Side-chain swaps in a nanobody against a Devosia DUF5655 protein

The target was the DUF5655 domain-containing protein from Devosia: MKRRRETTADAFLAPYPDARKIYPAIARAVAALEGVTVKVQKSQIGFSRAHPFAAVWVPEMQLRRPAAPLVLSVFLRHRDPSPRWTEIVEPAPGRFTHHLELNAPADADAEVTRWLKSAWDAAE

The starting binder was a nanobody, numbered sequentially along its chain: QVQLVESGGGLVQAGGSLRLSCAASGSTGFTLSMGWYRQAPGKERELVAAIILIRRIEYADSVKGRFTISRDNAKNTVYLQMNSLKPEDTAVYYCNFKFGRFVGGILSPADYWGKGTPVTVSS

Predicted complex (target, then binder):
Amino acid sequence: MKRRRETTADAFLAPYPDARKIYPAIARAVAALEGVTVKVQKSQIGFSRAHPFAAVWVPEMQLRRPAAPLVLSVFLRHRDPSPRWTEIVEPAPGRFTHHLELNAPADADAEVTRWLKSAWDAAE
Amino acid sequence: QVQLVESGGGLVQAGGSLRLSCAASGSTGFTLSMGWYRQAPGKERELVAAIILIRRIEYADSVKGRFTISRDNAKNTVYLQMNSLKPEDTAVYYCNFKFGRFVGGILSPADYWGKGTPVTVSS
Repeated sequence: MKRRRETTADAFLAPYPDARKIYPAIARAVAALEGVTVKVQKSQIGFSRAHPFAAVWVPEMQLRRPAAPLVLSVFLRHRDPSPRWTEIVEPAPGRFTHHLELNAPADADAEVTRWLKSAWDAAE
Repeated sequence: QVQLVESGGGLVQAGGSLRLSCAASGSTGFTLSMGWYRQAPGKERELVAAIILIRRIEYADSVKGRFTISRDNAKNTVYLQMNSLKPEDTAVYYCNFKFGRFVGGILSPADYWGKGTPVTVSS
């Protein structure tokens, strides 16, 4: 039986071996959350409940040049004070997108898991 | 909508210095890169200097050791310190910001250019 042509996470990440090494740690943290839809899009892998709460993306894909292997974006209703975030933006009032560069699987640690849970809580 | 405000150009004698500034304001996404390009009359626009993902810095070979790019994260501002200027540095200098922006949960690139700042280096 042939699958319909759909982009899997493996296919999306195939050109980016360092991102591919890191993504499973994020996927495991997300898999511990209930009711998550994983959407592989042209420019990102998105995670949603009723609403999007996080995404991963590959900066090299956007820049067409070497860069950090993977970025996690976490959507929160507050500005998290951690200095660990690479960049925090407020695209709409009270909506804060937190970006974290990931350079190794170990960067997807307990703190990242807590942030993902917080974003998941806000996305029902 | 992002607005870029450039300043610092002008006329300077060879061997002199100028400092260009470019501030980005408005609703922005994740900053993928910020930097400077230049275009002399009859030539293609070329990269001068860029900061990529906050920390990686690239320079054109022709300006290495003479130009320094830097940033001020608090103001989302990029600077180009141009020292030991030569007549061949004469060009219009354009700042450029590239952002990754989530619109409806979808990452979309956004690329913004300044209006250009003329720099003339007299011999």

All structures and binding effects described here were predicted by computation, and none was measured.

The first step swapped binder phenylalanine 30 to aspartate and phenylalanine 102 to lysine. Phe30, in CDR1, had rested against target Trp57, Thr86, Glu87 and His99, and Phe102, in CDR3, against target Ala55, Trp57, Ser73, Phe75 and His99. Predicted affinity was far lower than for the starting design, which remained the running best. No reliable pose emerged, probably because charged groups suited this largely aromatic strand surface poorly.

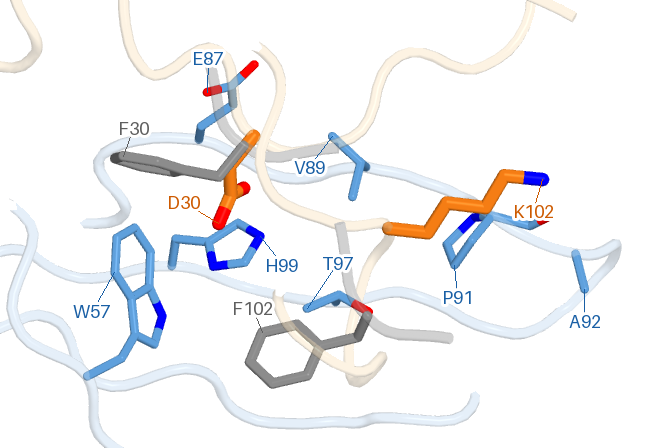
Phenylalanine 30 to aspartate and phenylalanine 102 to lysine on the earlier pose, with old side chains gray, new ones orange and target residues, including Trp57 and His99, blue. These views use one predicted model apiece and draw its polar contacts as dashes; only those that persist from model to model count as bonds in the text.

The second step changed binder serine 33 to threonine and isoleucine 106 to proline. The serine had grazed target Leu63, and the isoleucine target Gln41 and Gln44. The pair greatly worsened modelled binding. Both new residues stayed peripheral and binder Phe102 gained contact with target Gln44, so the contacts did not explain the loss.

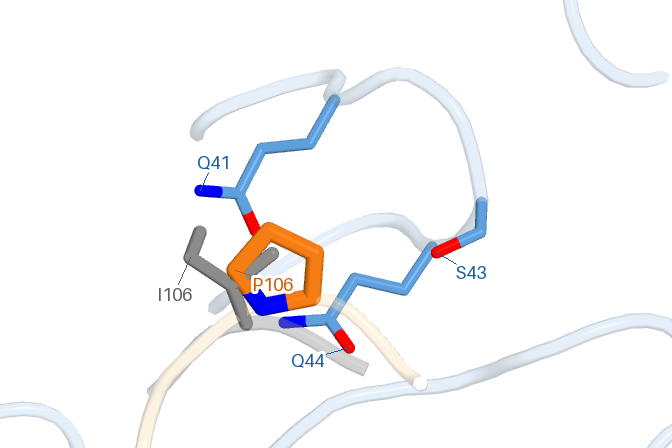
Isoleucine 106 to proline beside target Gln41, Ser43 and Gln44.

Next came binder serine 27 to arginine, at a position without lasting contact, and isoleucine 106 to valine, beside target Gln41 and Gln44. Computed affinity roughly matched the running best, and neither swap was kept. Arg27 found no steady partner and Val106 made the same light contacts, suggesting some tolerance at both positions.

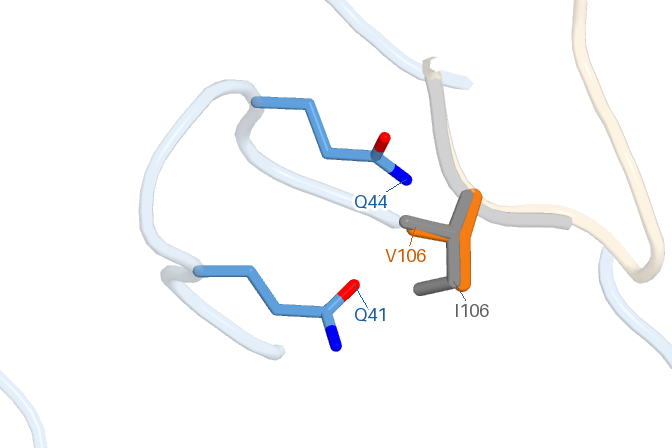
Isoleucine 106 to valine beside target Gln41 and Gln44.

The fourth step swapped binder leucine 32 to phenylalanine and phenylalanine 102 to arginine. Leu32 had nestled against target Trp57, Gln62 and Leu63, while Phe102 had covered the aromatic patch. Predicted affinity was far lower than for the running best. The complex could not be placed confidently; a charge at 102 or crowding at 32 may have been responsible.

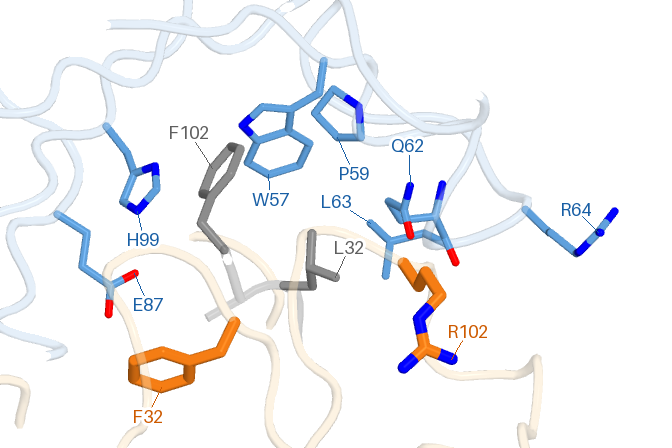
Leucine 32 to phenylalanine and phenylalanine 102 to arginine on the earlier pose, near target Trp57, Leu63 and His99.

The fifth step changed binder isoleucine 106 to serine and leucine 107 to proline. Unlike its loosely engaged neighbour, Leu107 had hydrogen-bonded through its backbone to target Ser43 and Gln44 and leaned on target Trp57 and Gln62. Modelled binding worsened sharply, with no dependable pose. Proline lacks an amide hydrogen and plausibly disrupted that backbone bonding.

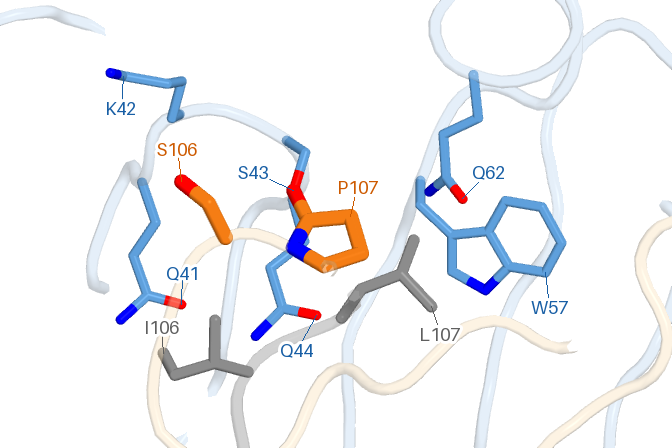
Isoleucine 106 to serine and leucine 107 to proline near target Ser43, Gln44 and Trp57.

The sixth step swapped binder glutamate 58 to methionine and leucine 107 to alanine. Glu58, in CDR2, had formed a salt bridge with target Arg65, and Leu107 had reached target Trp57 and Gln62. Computed affinity decreased greatly relative to the running best. The pose was uncertain, but losing both a charge pair and hydrophobic bulk was a likely cause.

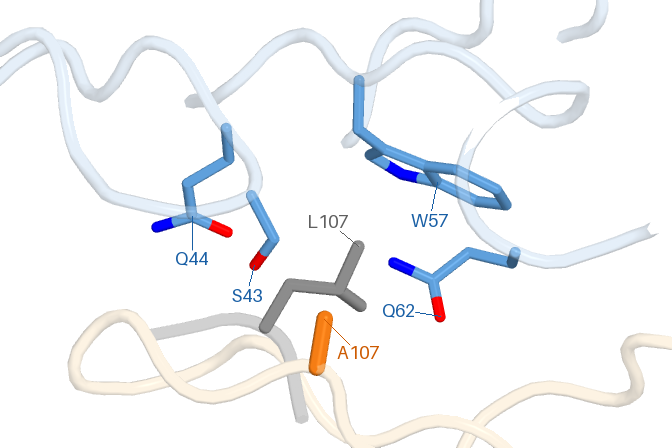
Leucine 107 to alanine near target Ser43, Gln44, Trp57 and Gln62.

The seventh step changed binder isoleucine 54 to arginine and arginine 101 to valine. Ile54 had only brushed target Thr86, and Arg101 had no steady partner. Predicted affinity was higher, and the variant became the running best, carrying both swaps forward. Arg54 formed a salt bridge with target Glu87, while Val101 remained unengaged. The new charge pair was the likelier explanation, although neither swap was tested alone.

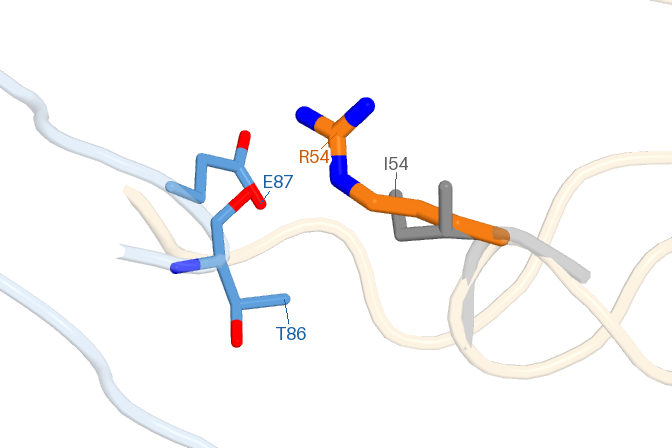
Isoleucine 54 to arginine beside target Thr86 and Glu87.

Binder glycine 29 to arginine and leucine 32 to tyrosine followed. Gly29 had skimmed target Glu87 and Val89, and Leu32 had met target Trp57, Gln62 and Leu63. The pair made modelled binding much worse. Arg29 stayed marginal, Tyr32 lost target Leu63, and binder Thr28, Phe30 and Thr31 each gave up contact, suggesting that the larger side chains displaced CDR1.

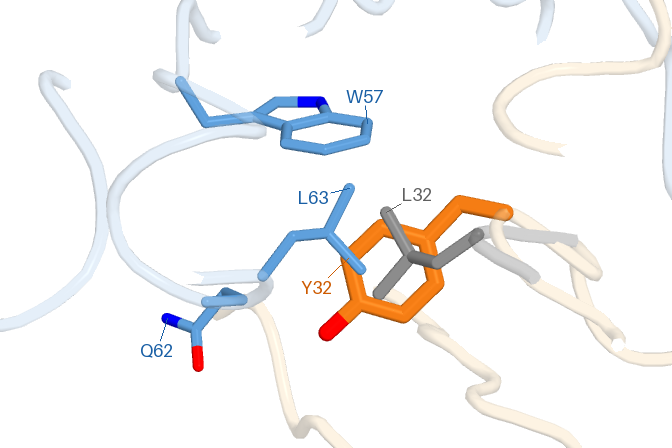
Leucine 32 to tyrosine beside target Trp57, Gln62 and Leu63.

The ninth step swapped binder glutamate 58 to valine and phenylalanine 102 to leucine, replacing the partners of target Arg65 and the aromatic patch. Computed affinity fell steeply relative to the running best, and no trustworthy pose remained. Aliphatic side chains apparently could not stand in for the charge and the ring together.

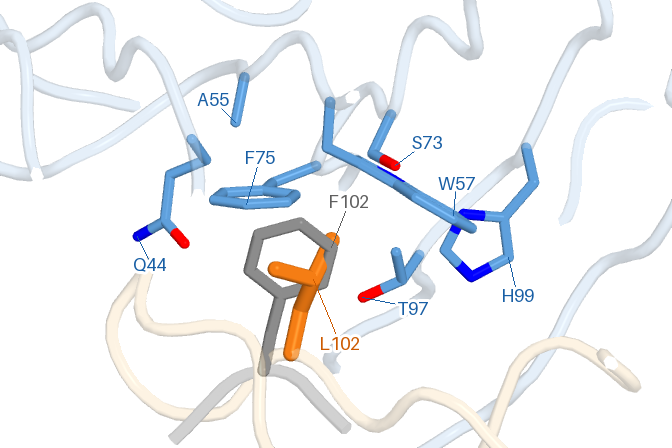
Phenylalanine 102 to leucine near target Trp57, Phe75 and His99.

The tenth step changed binder glycine 29 to aspartate and leucine 107 to arginine. The glycine had lain near target Glu87 and Val89, and the leucine against target Trp57 and Gln62. Predicted affinity was far below the running best, with the pose unresolved. Aspartate may have repelled Glu87, and arginine may have suited the tryptophan contact less well than leucine.

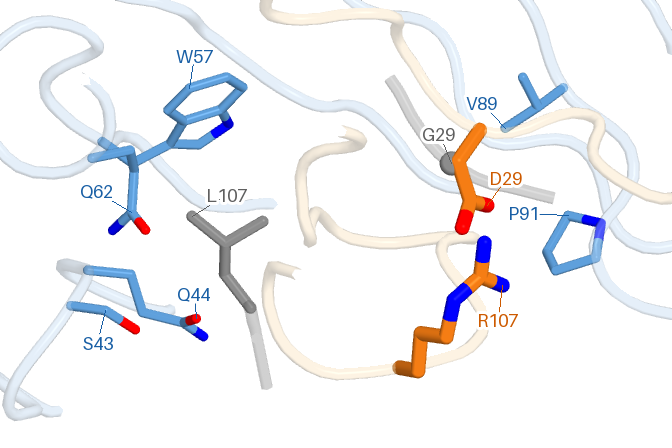
Glycine 29 to aspartate and leucine 107 to arginine on the earlier pose, near target Trp57, Gln62 and Val89.

The eleventh step swapped binder arginine 54 to lysine, opposite target Glu87, and phenylalanine 102 to leucine, on the aromatic patch. These swaps severely weakened modelled binding. Lys54 preserved the salt bridge and binder Leu107 gained packing against target Gln44, but Leu102 retained only target Phe75. The missing ring was therefore the more probable cause.

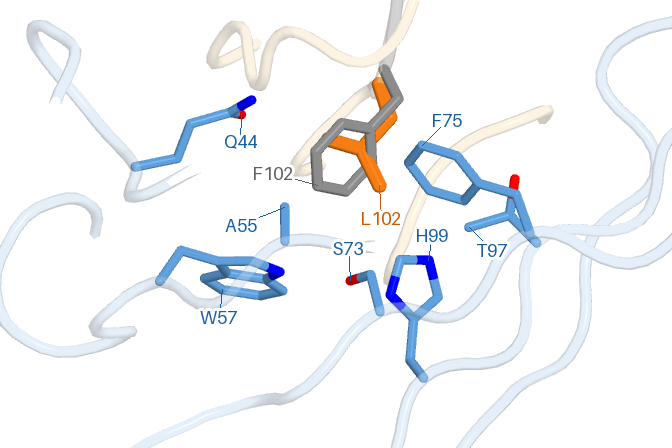
Phenylalanine 102 to leucine among target Ala55, Trp57, Ser73, Phe75 and His99.

The twelfth step changed binder glycine 105 to arginine and leucine 107 to alanine. Both backbones had hydrogen-bonded to target Gln44, with Leu107 also engaging target Ser43, Trp57 and Gln62. Computed affinity decreased sharply relative to the running best. Neither new residue held a steady contact, and binder Phe102 lost target Ala55, as though this stretch of CDR3 had lifted away.

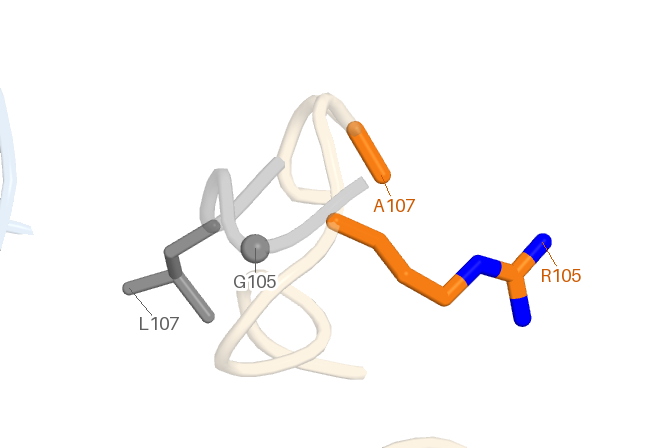
Glycine 105 to arginine and leucine 107 to alanine, with the old binder laid onto the new pose and no target residue close enough to draw.

Then came binder isoleucine 52 to serine and leucine 53 to tyrosine. Ile52 had lain against target Arg65, and Leu53 against target Pro59, Leu63, Ala67 and Ala68. Predicted affinity was much lower than for the running best. Ser52 made only glancing contacts, and Tyr53 met target Pro59, Ala68 and Glu101. Binder Arg54 lost its salt bridge and Arg56 its hydrogen bond, suggesting that the altered packing shifted CDR2.

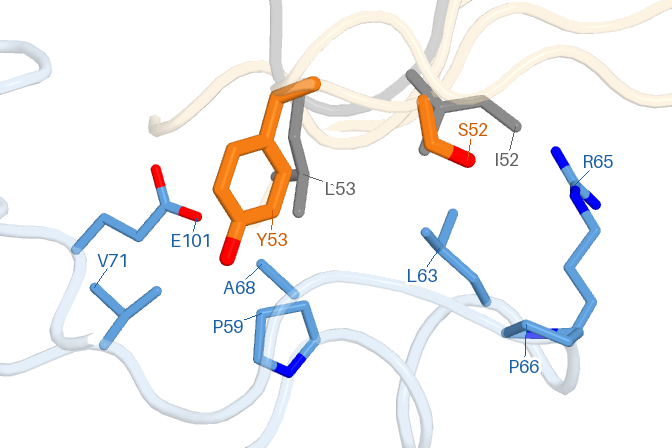
Isoleucine 52 to serine and leucine 53 to tyrosine near target Pro59, Arg65, Ala68 and Glu101.

The fourteenth step swapped binder arginine 56 to valine and glutamate 58 to tyrosine. Arg56 had hydrogen-bonded to the backbone of target Pro66, close to the like charge of target Arg65, which paired with Glu58. Modelled binding worsened. Val56 grazed Pro66 and Tyr58 rested on it, so the lost polar bonds probably outweighed any relief of repulsion.

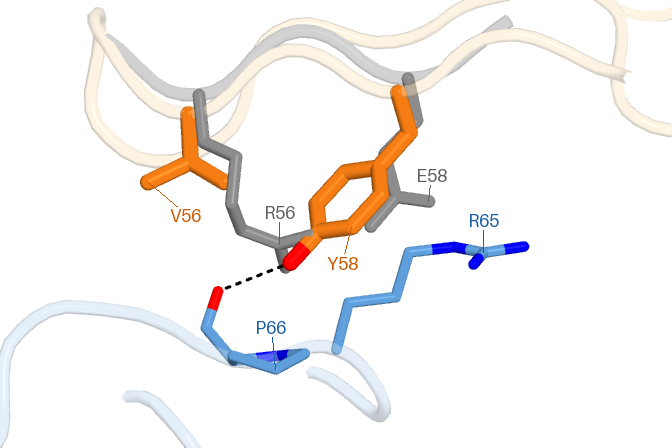
Arginine 56 to valine and glutamate 58 to tyrosine beside target Arg65 and Pro66.

The fifteenth step changed binder valine 101 to serine and proline 109 to threonine. Val101 had lacked a steady partner, and Pro109 had scarcely reached target Gln62. Computed affinity increased, and both swaps entered the running best. Ser101 remained unengaged, while Thr109 packed against and hydrogen-bonded to Gln62, a plausible but unisolated source of the gain. Elsewhere, binder Lys98 gained packing against target Leu63 and binder Leu107 against target Ser43, although binder Phe30, Thr31 and Leu53 lost some contact.

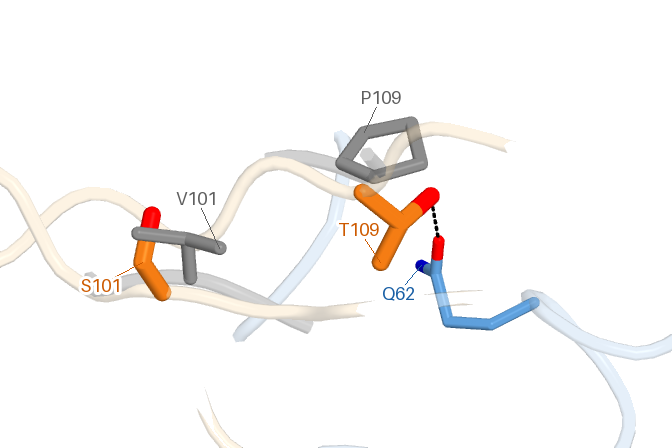
Valine 101 to serine and proline 109 to threonine, with target Gln62.

The sixteenth step swapped binder phenylalanine 30 to histidine and phenylalanine 102 to isoleucine. Both rings had contacted target Trp57 and His99, among other strand residues. Predicted affinity was far lower than for the running best. His30 added hydrogen bonds to target Glu87 and Glu101, but Ile102 kept only target Phe75, and binder Thr109 lost its hydrogen bond. The new polar contacts apparently could not offset these losses.

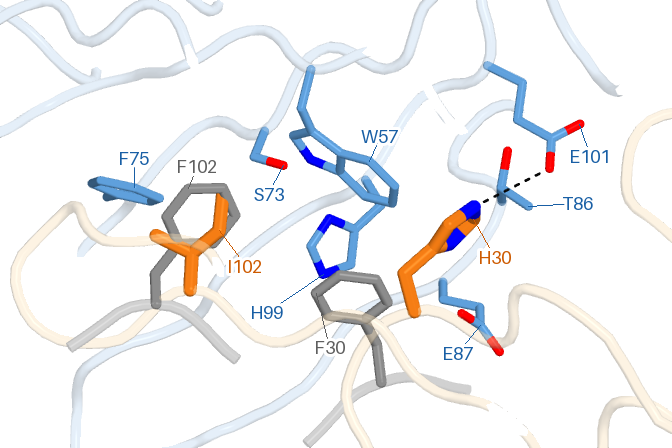
Phenylalanine 30 to histidine and phenylalanine 102 to isoleucine near target Trp57, Phe75, Glu87, His99 and Glu101.

The best design overall came from the fifteenth step, carried Arg54, Ser101 and Thr109, and was predicted to bind far better than the start, with a confidently modelled interface: QVQLVESGGGLVQAGGSLRLSCAASGSTGFTLSMGWYRQAPGKERELVAAIILRRRIEYADSVKGRFTISRDNAKNTVYLQMNSLKPEDTAVYYCNFKFGSFVGGILSTADYWGKGTPVTVSS

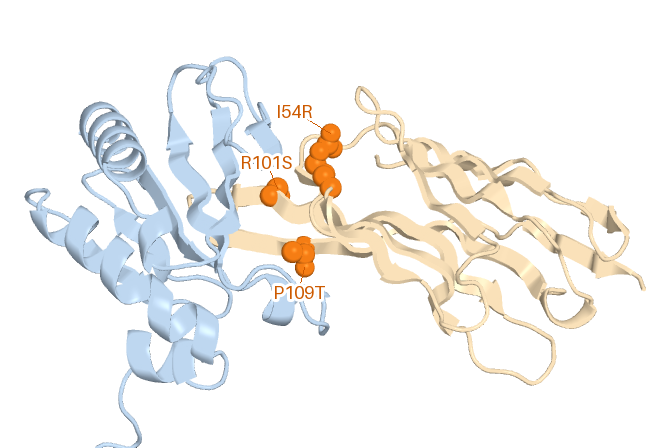
The final complex, with the target pale blue, the binder pale orange and side chains differing from the start as orange spheres.

Because swaps always came in pairs, the preferences of single positions remained inferences. The predictions favored a binder that surrounded target Trp57 with phenylalanines at 30 and 102 and leucines at 32 and 107, supported by aliphatic residues at 52 and 53. Around this core, they favored a positive charge at 54 for target Glu87, a negative charge at 58 for target Arg65, and a small hydrogen-bonding side chain at 109 for target Gln62. They disfavored variants with charged or aliphatic residues at binder position 102, aromatic rings at 32, proline at 106, or any tested replacement of Glu58 or Leu107.